# Mutating a nanobody against proteic killer suppression protein

The target is the bacterial proteic killer suppression protein: MIKSFKCRKTERLFEGQHVAAFSGFKRQAEKRLRILDAADTLEALAALPSNRFERLSGDRAGQYSIRVNQQWRVCFTWDEGANDVEIVDYH

The starting nanobody is: EVQLVESGGGLVQPGRSLTLSCAASGSISSHDVMGWYRQAPGKQRELVAAIIAGVTEYADSVKGRFTISRDNAKNSIYLQMNSLRPEDTALYYCARNRYGSPAFNYWGQGTQVTVSS

All structures and binding effects here are computed rather than measured, and may be mistaken.

## Trial 1: A103->M

In simulations of the complex, the nanobody's A103->M variant (numbered sequentially along the chain) is predicted to bind about as favorably as the starting design. This CDR3 alanine grazes target A47. Methionine finds no lasting partner, although binder E57 gains contact with target L48. The starting design remains the parent sequence.

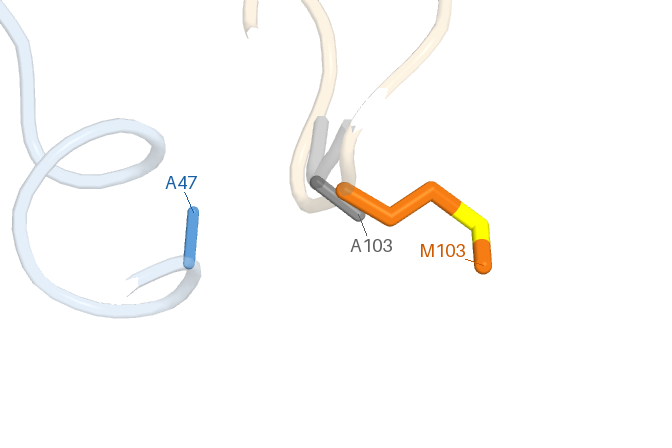
A103->M beside target A47, with the old side chain gray, the new one orange and target residues blue. Here and below, any dashes link polar atoms that lie close in one sampled model; some don't hold up in repeat predictions, and the text doesn't count them.

## Trial 2: S101->A

With S101->A, predicted binding holds steady. The CDR3 serine only brushes target E43, which suggests that its hydroxyl contributes little, though the variant's placement is uncertain. Serine stays.

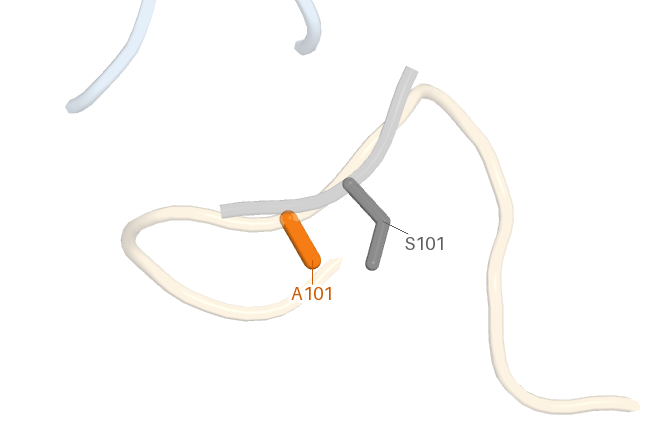
S101->A, with no target residue near enough to draw.

## Trial 3: N97->D

Here N97->D lowers predicted binding. The CDR3 asparagine rests against target A47, whereas the variant cannot be placed reliably. Aspartate is nearly the same shape, so its negative charge, close to target E43, is a plausible cause. The mutation is dropped.

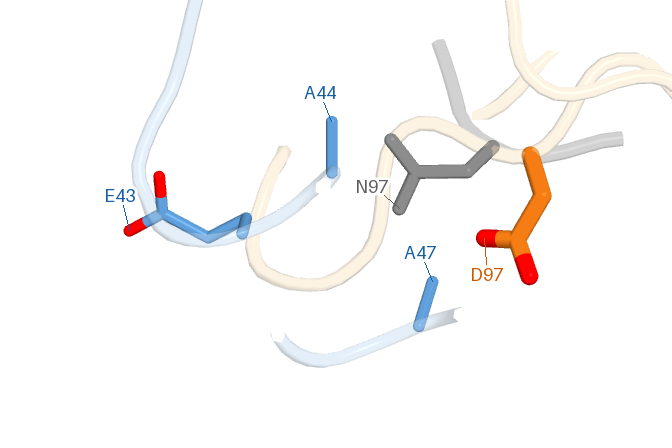
N97->D with target E43, A44 and A47.

## Trial 4: G54->D

In simulations, the G54->D variant is predicted to bind more favorably than the parent sequence. The CDR2 glycine has no stable contact, while aspartate forms a salt bridge with target R34. Pairing opposite charges probably explains the gain, and D54 is carried forward.

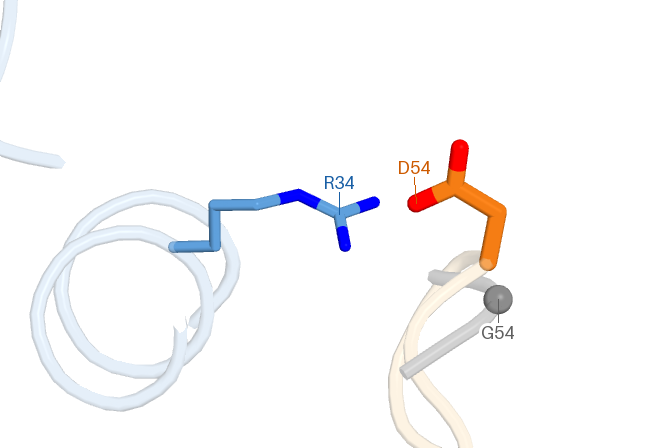
G54->D beside target R34.

## Trial 5: A53->W

With A53->W, predicted binding weakens sharply. The CDR2 alanine lightly touches A38 on a target helix, and the tryptophan variant has no dependable binding geometry. There may be too little room for a large ring, and alanine is retained.

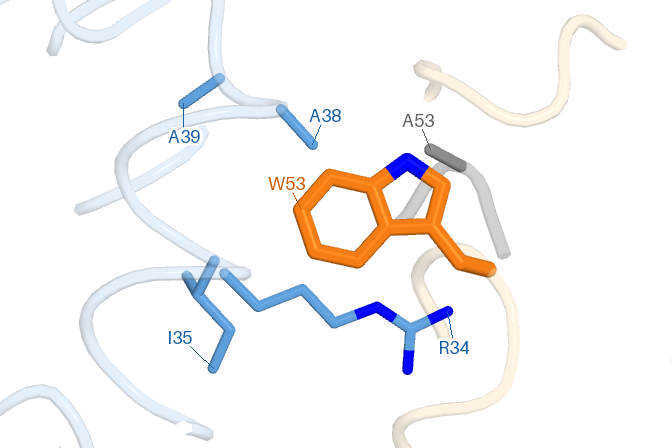
A53->W with target R34, I35, A38 and A39.

## Trial 6: P102->Y

Here P102->Y raises predicted binding. The CDR3 proline makes no persistent contact, but tyrosine lies against target E43 and A46, and its backbone hydrogen-bonds to that of target A47. Replacing proline frees a backbone NH as well as adding an aromatic surface, and either could help. Binder D54 loses its salt bridge to target R34, but stays in the parent sequence, now joined by Y102.

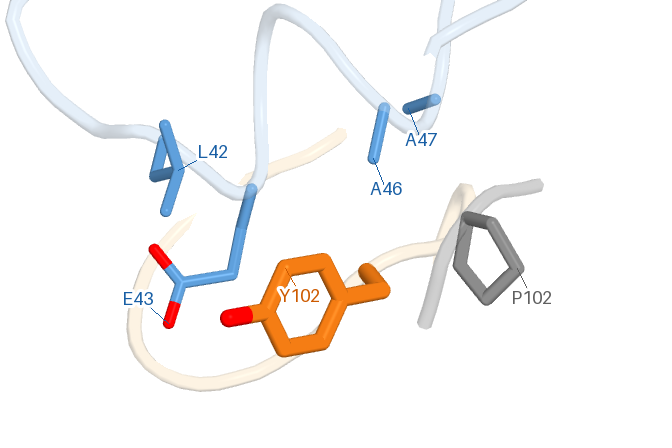
P102->Y with target L42, E43, A46 and A47.

## Trial 7: E57->Y

In the simulated complex, the E57->Y variant is predicted to bind far less favorably than the parent sequence. The CDR2 glutamate forms salt bridges with target K31 and R32 and a hydrogen bond to target S50. Tyrosine yields no trustworthy arrangement, perhaps because a neutral ring cannot reproduce the carboxylate's polar contacts. Glutamate stays.

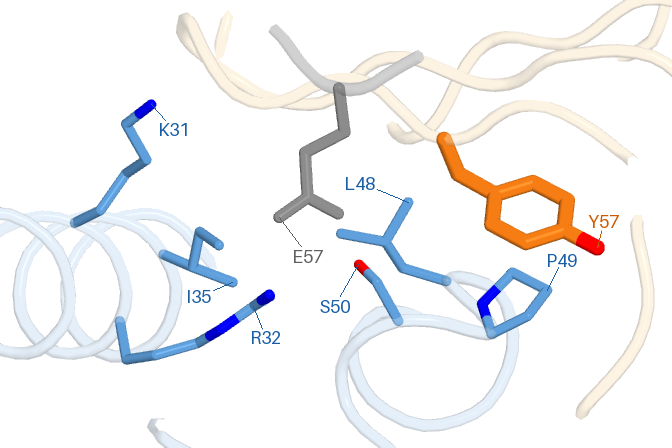
E57->Y with target residues including K31, R32 and S50.

## Trial 8: N97->F

With N97->F, modelled binding weakens. Both side chains touch target A47, so the contacts alone do not explain the loss. The ring adds bulk and removes a polar amide without reaching a new partner, and it is not kept.

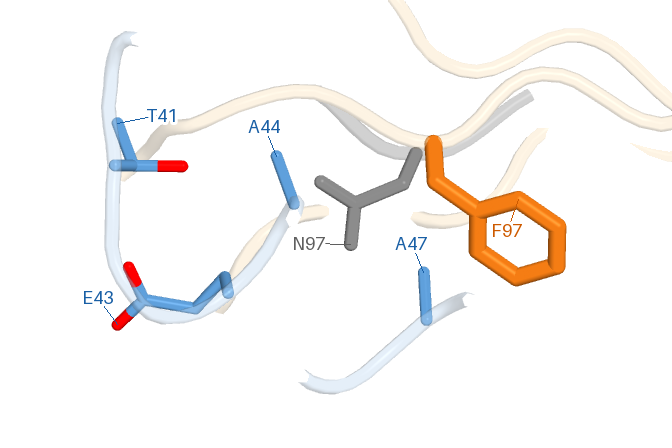
N97->F with target T41, E43, A44 and A47.

## Trial 9: I52->Y

Here I52->Y greatly lowers predicted binding. The CDR2 isoleucine nestles against target I35, A38 and A39, while the variant's position is unresolved. This nonpolar patch seems to suit a compact aliphatic side chain better than a long ring with a hydroxyl. Isoleucine remains.

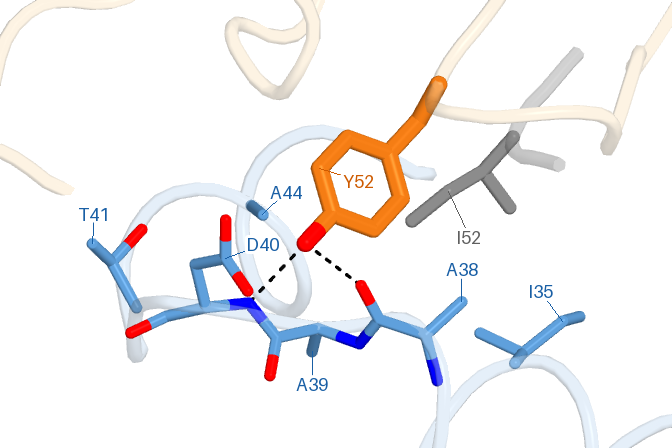
I52->Y with target residues including I35, A38 and A39.

## Trial 10: N97->Q, Y99->K and Y102->P

From simulations, the variant with N97->Q, Y99->K and Y102->P is expected to bind about as favorably as the parent sequence. Within CDR3, glutamine keeps the contact with target A47 and adds E43 and A44. Lysine reaches target T41, whereas Y99 has no firm contact in the parent sequence. Proline still meets target E43 but gives up A46 and the backbone hydrogen bond to A47. Gains and losses may cancel, and none of the three is carried forward.

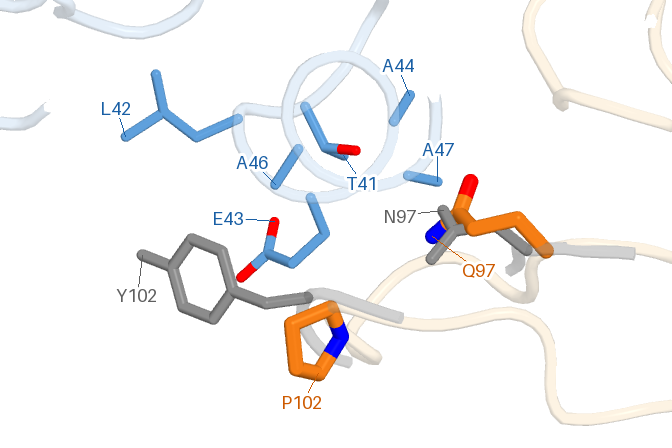
Y102->P and N97->Q with target residues including E43, A44, A46 and A47.

## Trial 11: V55->Y, Y102->F and N105->A

With V55->Y, Y102->F and N105->A, predicted binding improves. In CDR2, valine touches target K31, R34 and I35, while tyrosine keeps only I35. In CDR3, phenylalanine retains target E43 and A46, loses the backbone hydrogen bond to A47, and adds the hydrophobic L42 and F53. Neither residue at binder position 105 engages the target consistently.

Elsewhere, binder V33 gains target A47, and binder E57 trades its salt bridges for contact with target L48 and a hydrogen bond to the backbone of S50. Shedding the hydroxyl may let the ring at 102 settle among nonpolar residues, but no single mutation can be credited. All three enter the parent sequence.

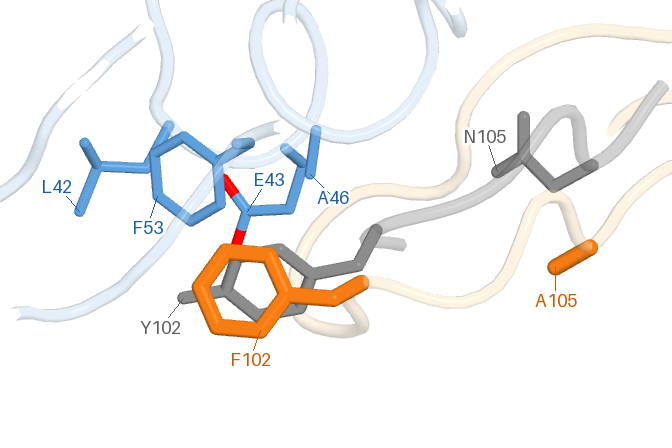
Y102->F and N105->A with target L42, E43, A46 and F53.

## Trial 12: N97->Y

Here N97->Y lowers computed binding steeply. Asparagine now sits against target E43 and A44, and tyrosine keeps both while adding A47. The contacts do not account for the loss, but the phenylalanine result also suggests that rings fit poorly here. Asparagine stays.

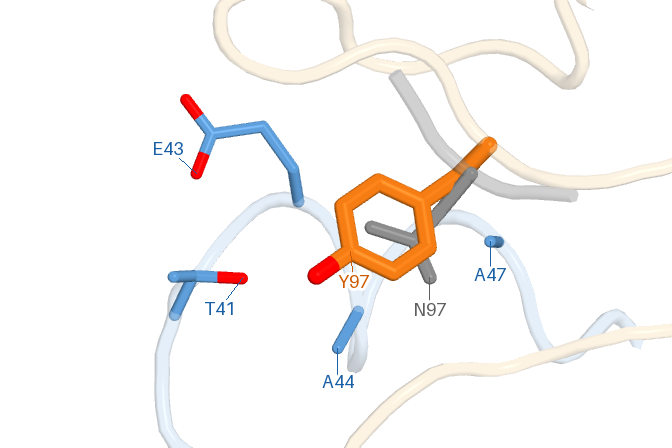
N97->Y with target T41, E43, A44 and A47.

## Trial 13: F102->P

In simulations with the target, the F102->P variant is predicted to bind much less favorably than the parent sequence. Proline loses the ring's contacts with target L42, E43, A46 and F53. Binder G100 also loses its backbone hydrogen bond to target E43, and binder F104 parts from target A47. Phenylalanine appears to anchor the surrounding loop, and it is retained.

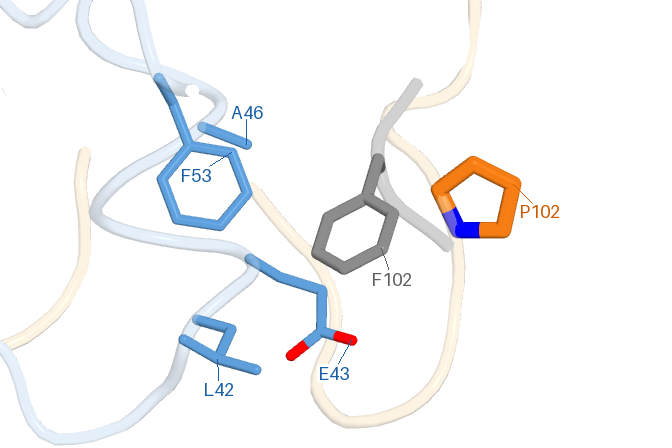
F102->P with target L42, E43, A46 and F53.

## Trial 14: Y55->V, S101->N and F102->P

With Y55->V, S101->N and F102->P, predicted binding weakens greatly. Valine regains target K31 and R34 alongside I35, asparagine skims target E43 just as serine does, and proline disengages. Binder E57 recovers its salt bridges at the expense of target L48 and the S50 backbone, while binder N97 loses target E43. The previous trial suggests that removing F102 could be enough to cause this drop. The set is discarded.

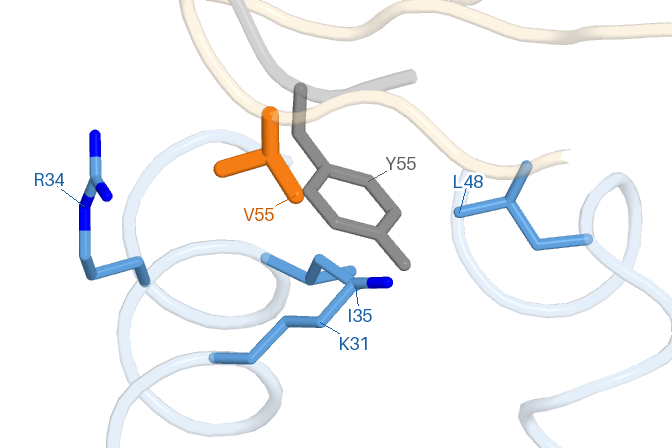
Y55->V with target K31, R34, I35 and L48.

## Trial 15: A53->F, Y55->N and R98->H

Here A53->F, Y55->N and R98->H together lower predicted binding severely. In the parent sequence, Y55 leans on target I35, while A53 and R98 make glancing contact with target A38 and E43, respectively. The variant has no well-defined placement. A ring at 53 may crowd the helix, as suspected for tryptophan, but the effects cannot be separated. None is kept.

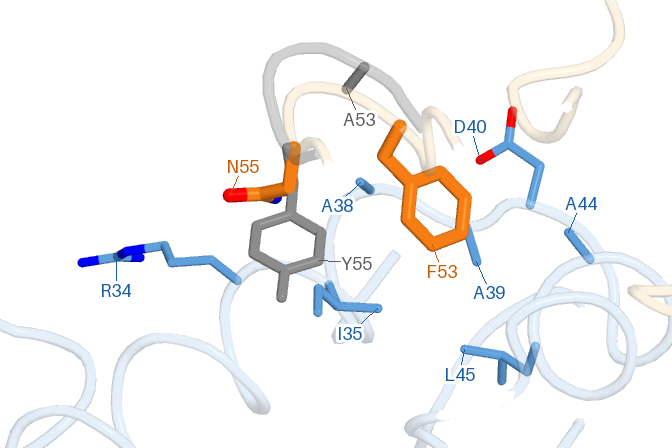
Y55->N and A53->F laid onto the parent sequence's pose, with target residues including R34, I35 and A38.

## Trial 16: V33->Y

From simulations, the V33->Y variant is expected to bind far less favorably than the parent sequence. The CDR1 valine fits against target A44, A47 and L48, and tyrosine leaves the complex poorly determined. It probably overfills a close hydrophobic contact, and valine stays.

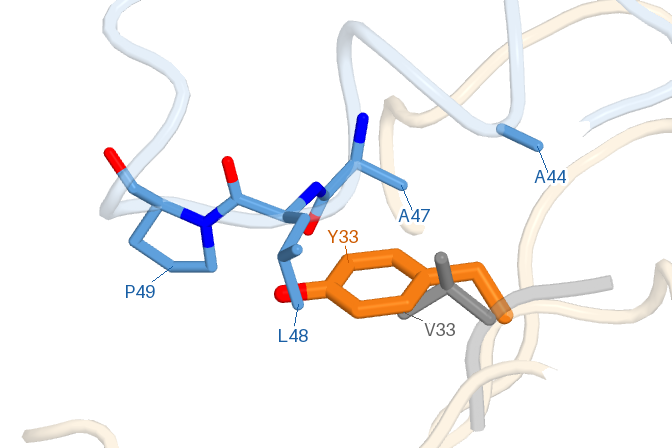
V33->Y laid onto the parent sequence's pose, with target A44, A47, L48 and P49.

## Trial 17: F104->M

With F104->M, modelled binding holds steady. Both CDR3 side chains cover target A47, suggesting that this contact needs a nonpolar surface but not necessarily a ring. The parent sequence is unchanged.

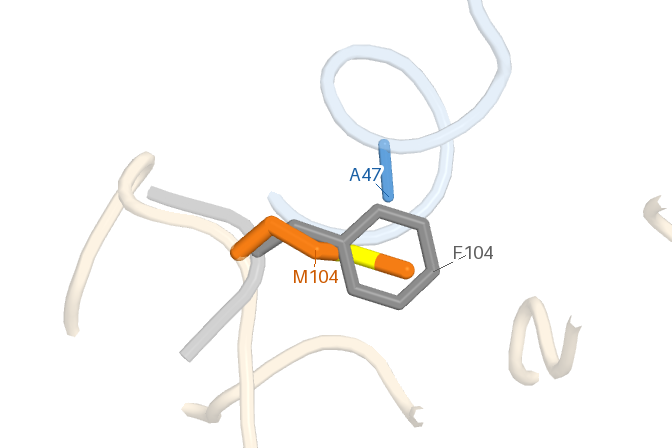
F104->M beside target A47.

## Trial 18: N97->K

Here N97->K sharply lowers predicted binding. Asparagine contacts target E43 and A44, while the lysine variant cannot be positioned with confidence. Lysine might be expected to attract E43, but its length or the cost of burying a charge may outweigh that. The mutation is dropped.

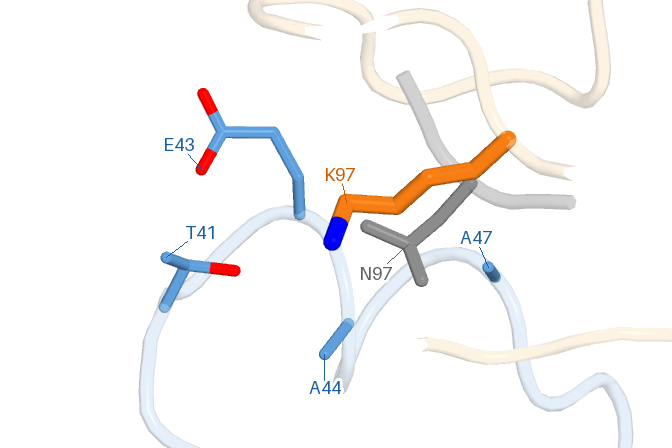
N97->K with target T41, E43, A44 and A47.

## Trial 19: E57->V

In the simulated complex, the E57->V variant is predicted to bind much less favorably than the parent sequence. Glutamate touches target L48 and hydrogen-bonds to both the side chain and backbone of target S50. Valine's side chain cannot make these bonds, and no reliable complex emerges. Glutamate stays, and seems important even without its earlier salt bridges.

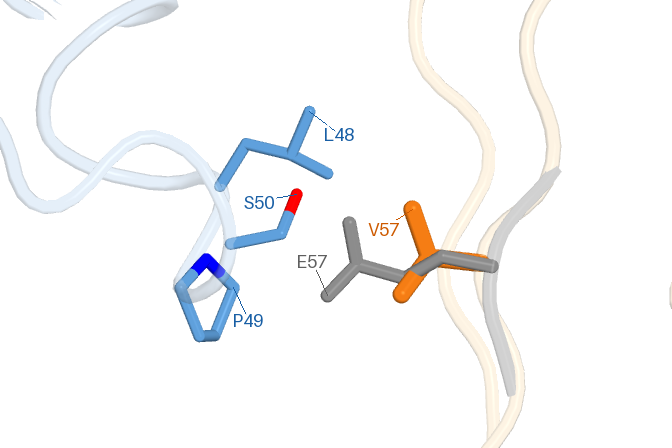
E57->V laid onto the parent sequence's pose, with target L48, P49 and S50.

## The design with G54->D, V55->Y, P102->F and N105->A

The best design overall is: EVQLVESGGGLVQPGRSLTLSCAASGSISSHDVMGWYRQAPGKQRELVAAIIADYTEYADSVKGRFTISRDNAKNSIYLQMNSLRPEDTALYYCARNRYGSFAFAYWGQGTQVTVSS

It is predicted to bind far more favorably than the starting nanobody, with moderate confidence in the modelled interface.

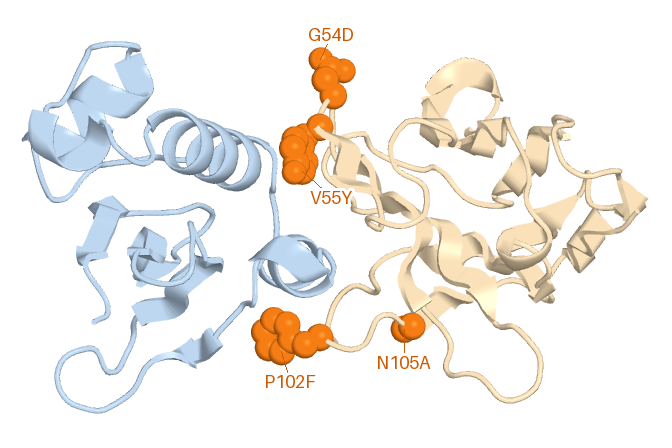
The final complex, with the target pale blue, the binder pale orange and side chains that differ from the start as orange spheres.

## What this target wants from a binder

The predictions favor nonpolar side chains fitted to the target's helices. In CDR3, they favor an aromatic ring at 102, where phenylalanine meets target L42, E43, A46 and F53, while either phenylalanine or methionine serves at 104. Compact aliphatic residues suit binder position 33, against target A44, A47 and L48, and position 52, against target A38 and A39. Binder Y55 covers target I35, though its own contribution is not isolated.

Among polar residues, the predictions favor glutamate at 57, bonded to target S50, and a neutral amide at 97. Aspartate at 54 helps when introduced, but its salt bridge is absent from the final model. Binder H31 and L47 also contact the target and remain untested.

The predictions disfavor large rings at 33, 52 and 53, aromatic or charged residues at 97, tyrosine or valine at 57, and proline in place of F102.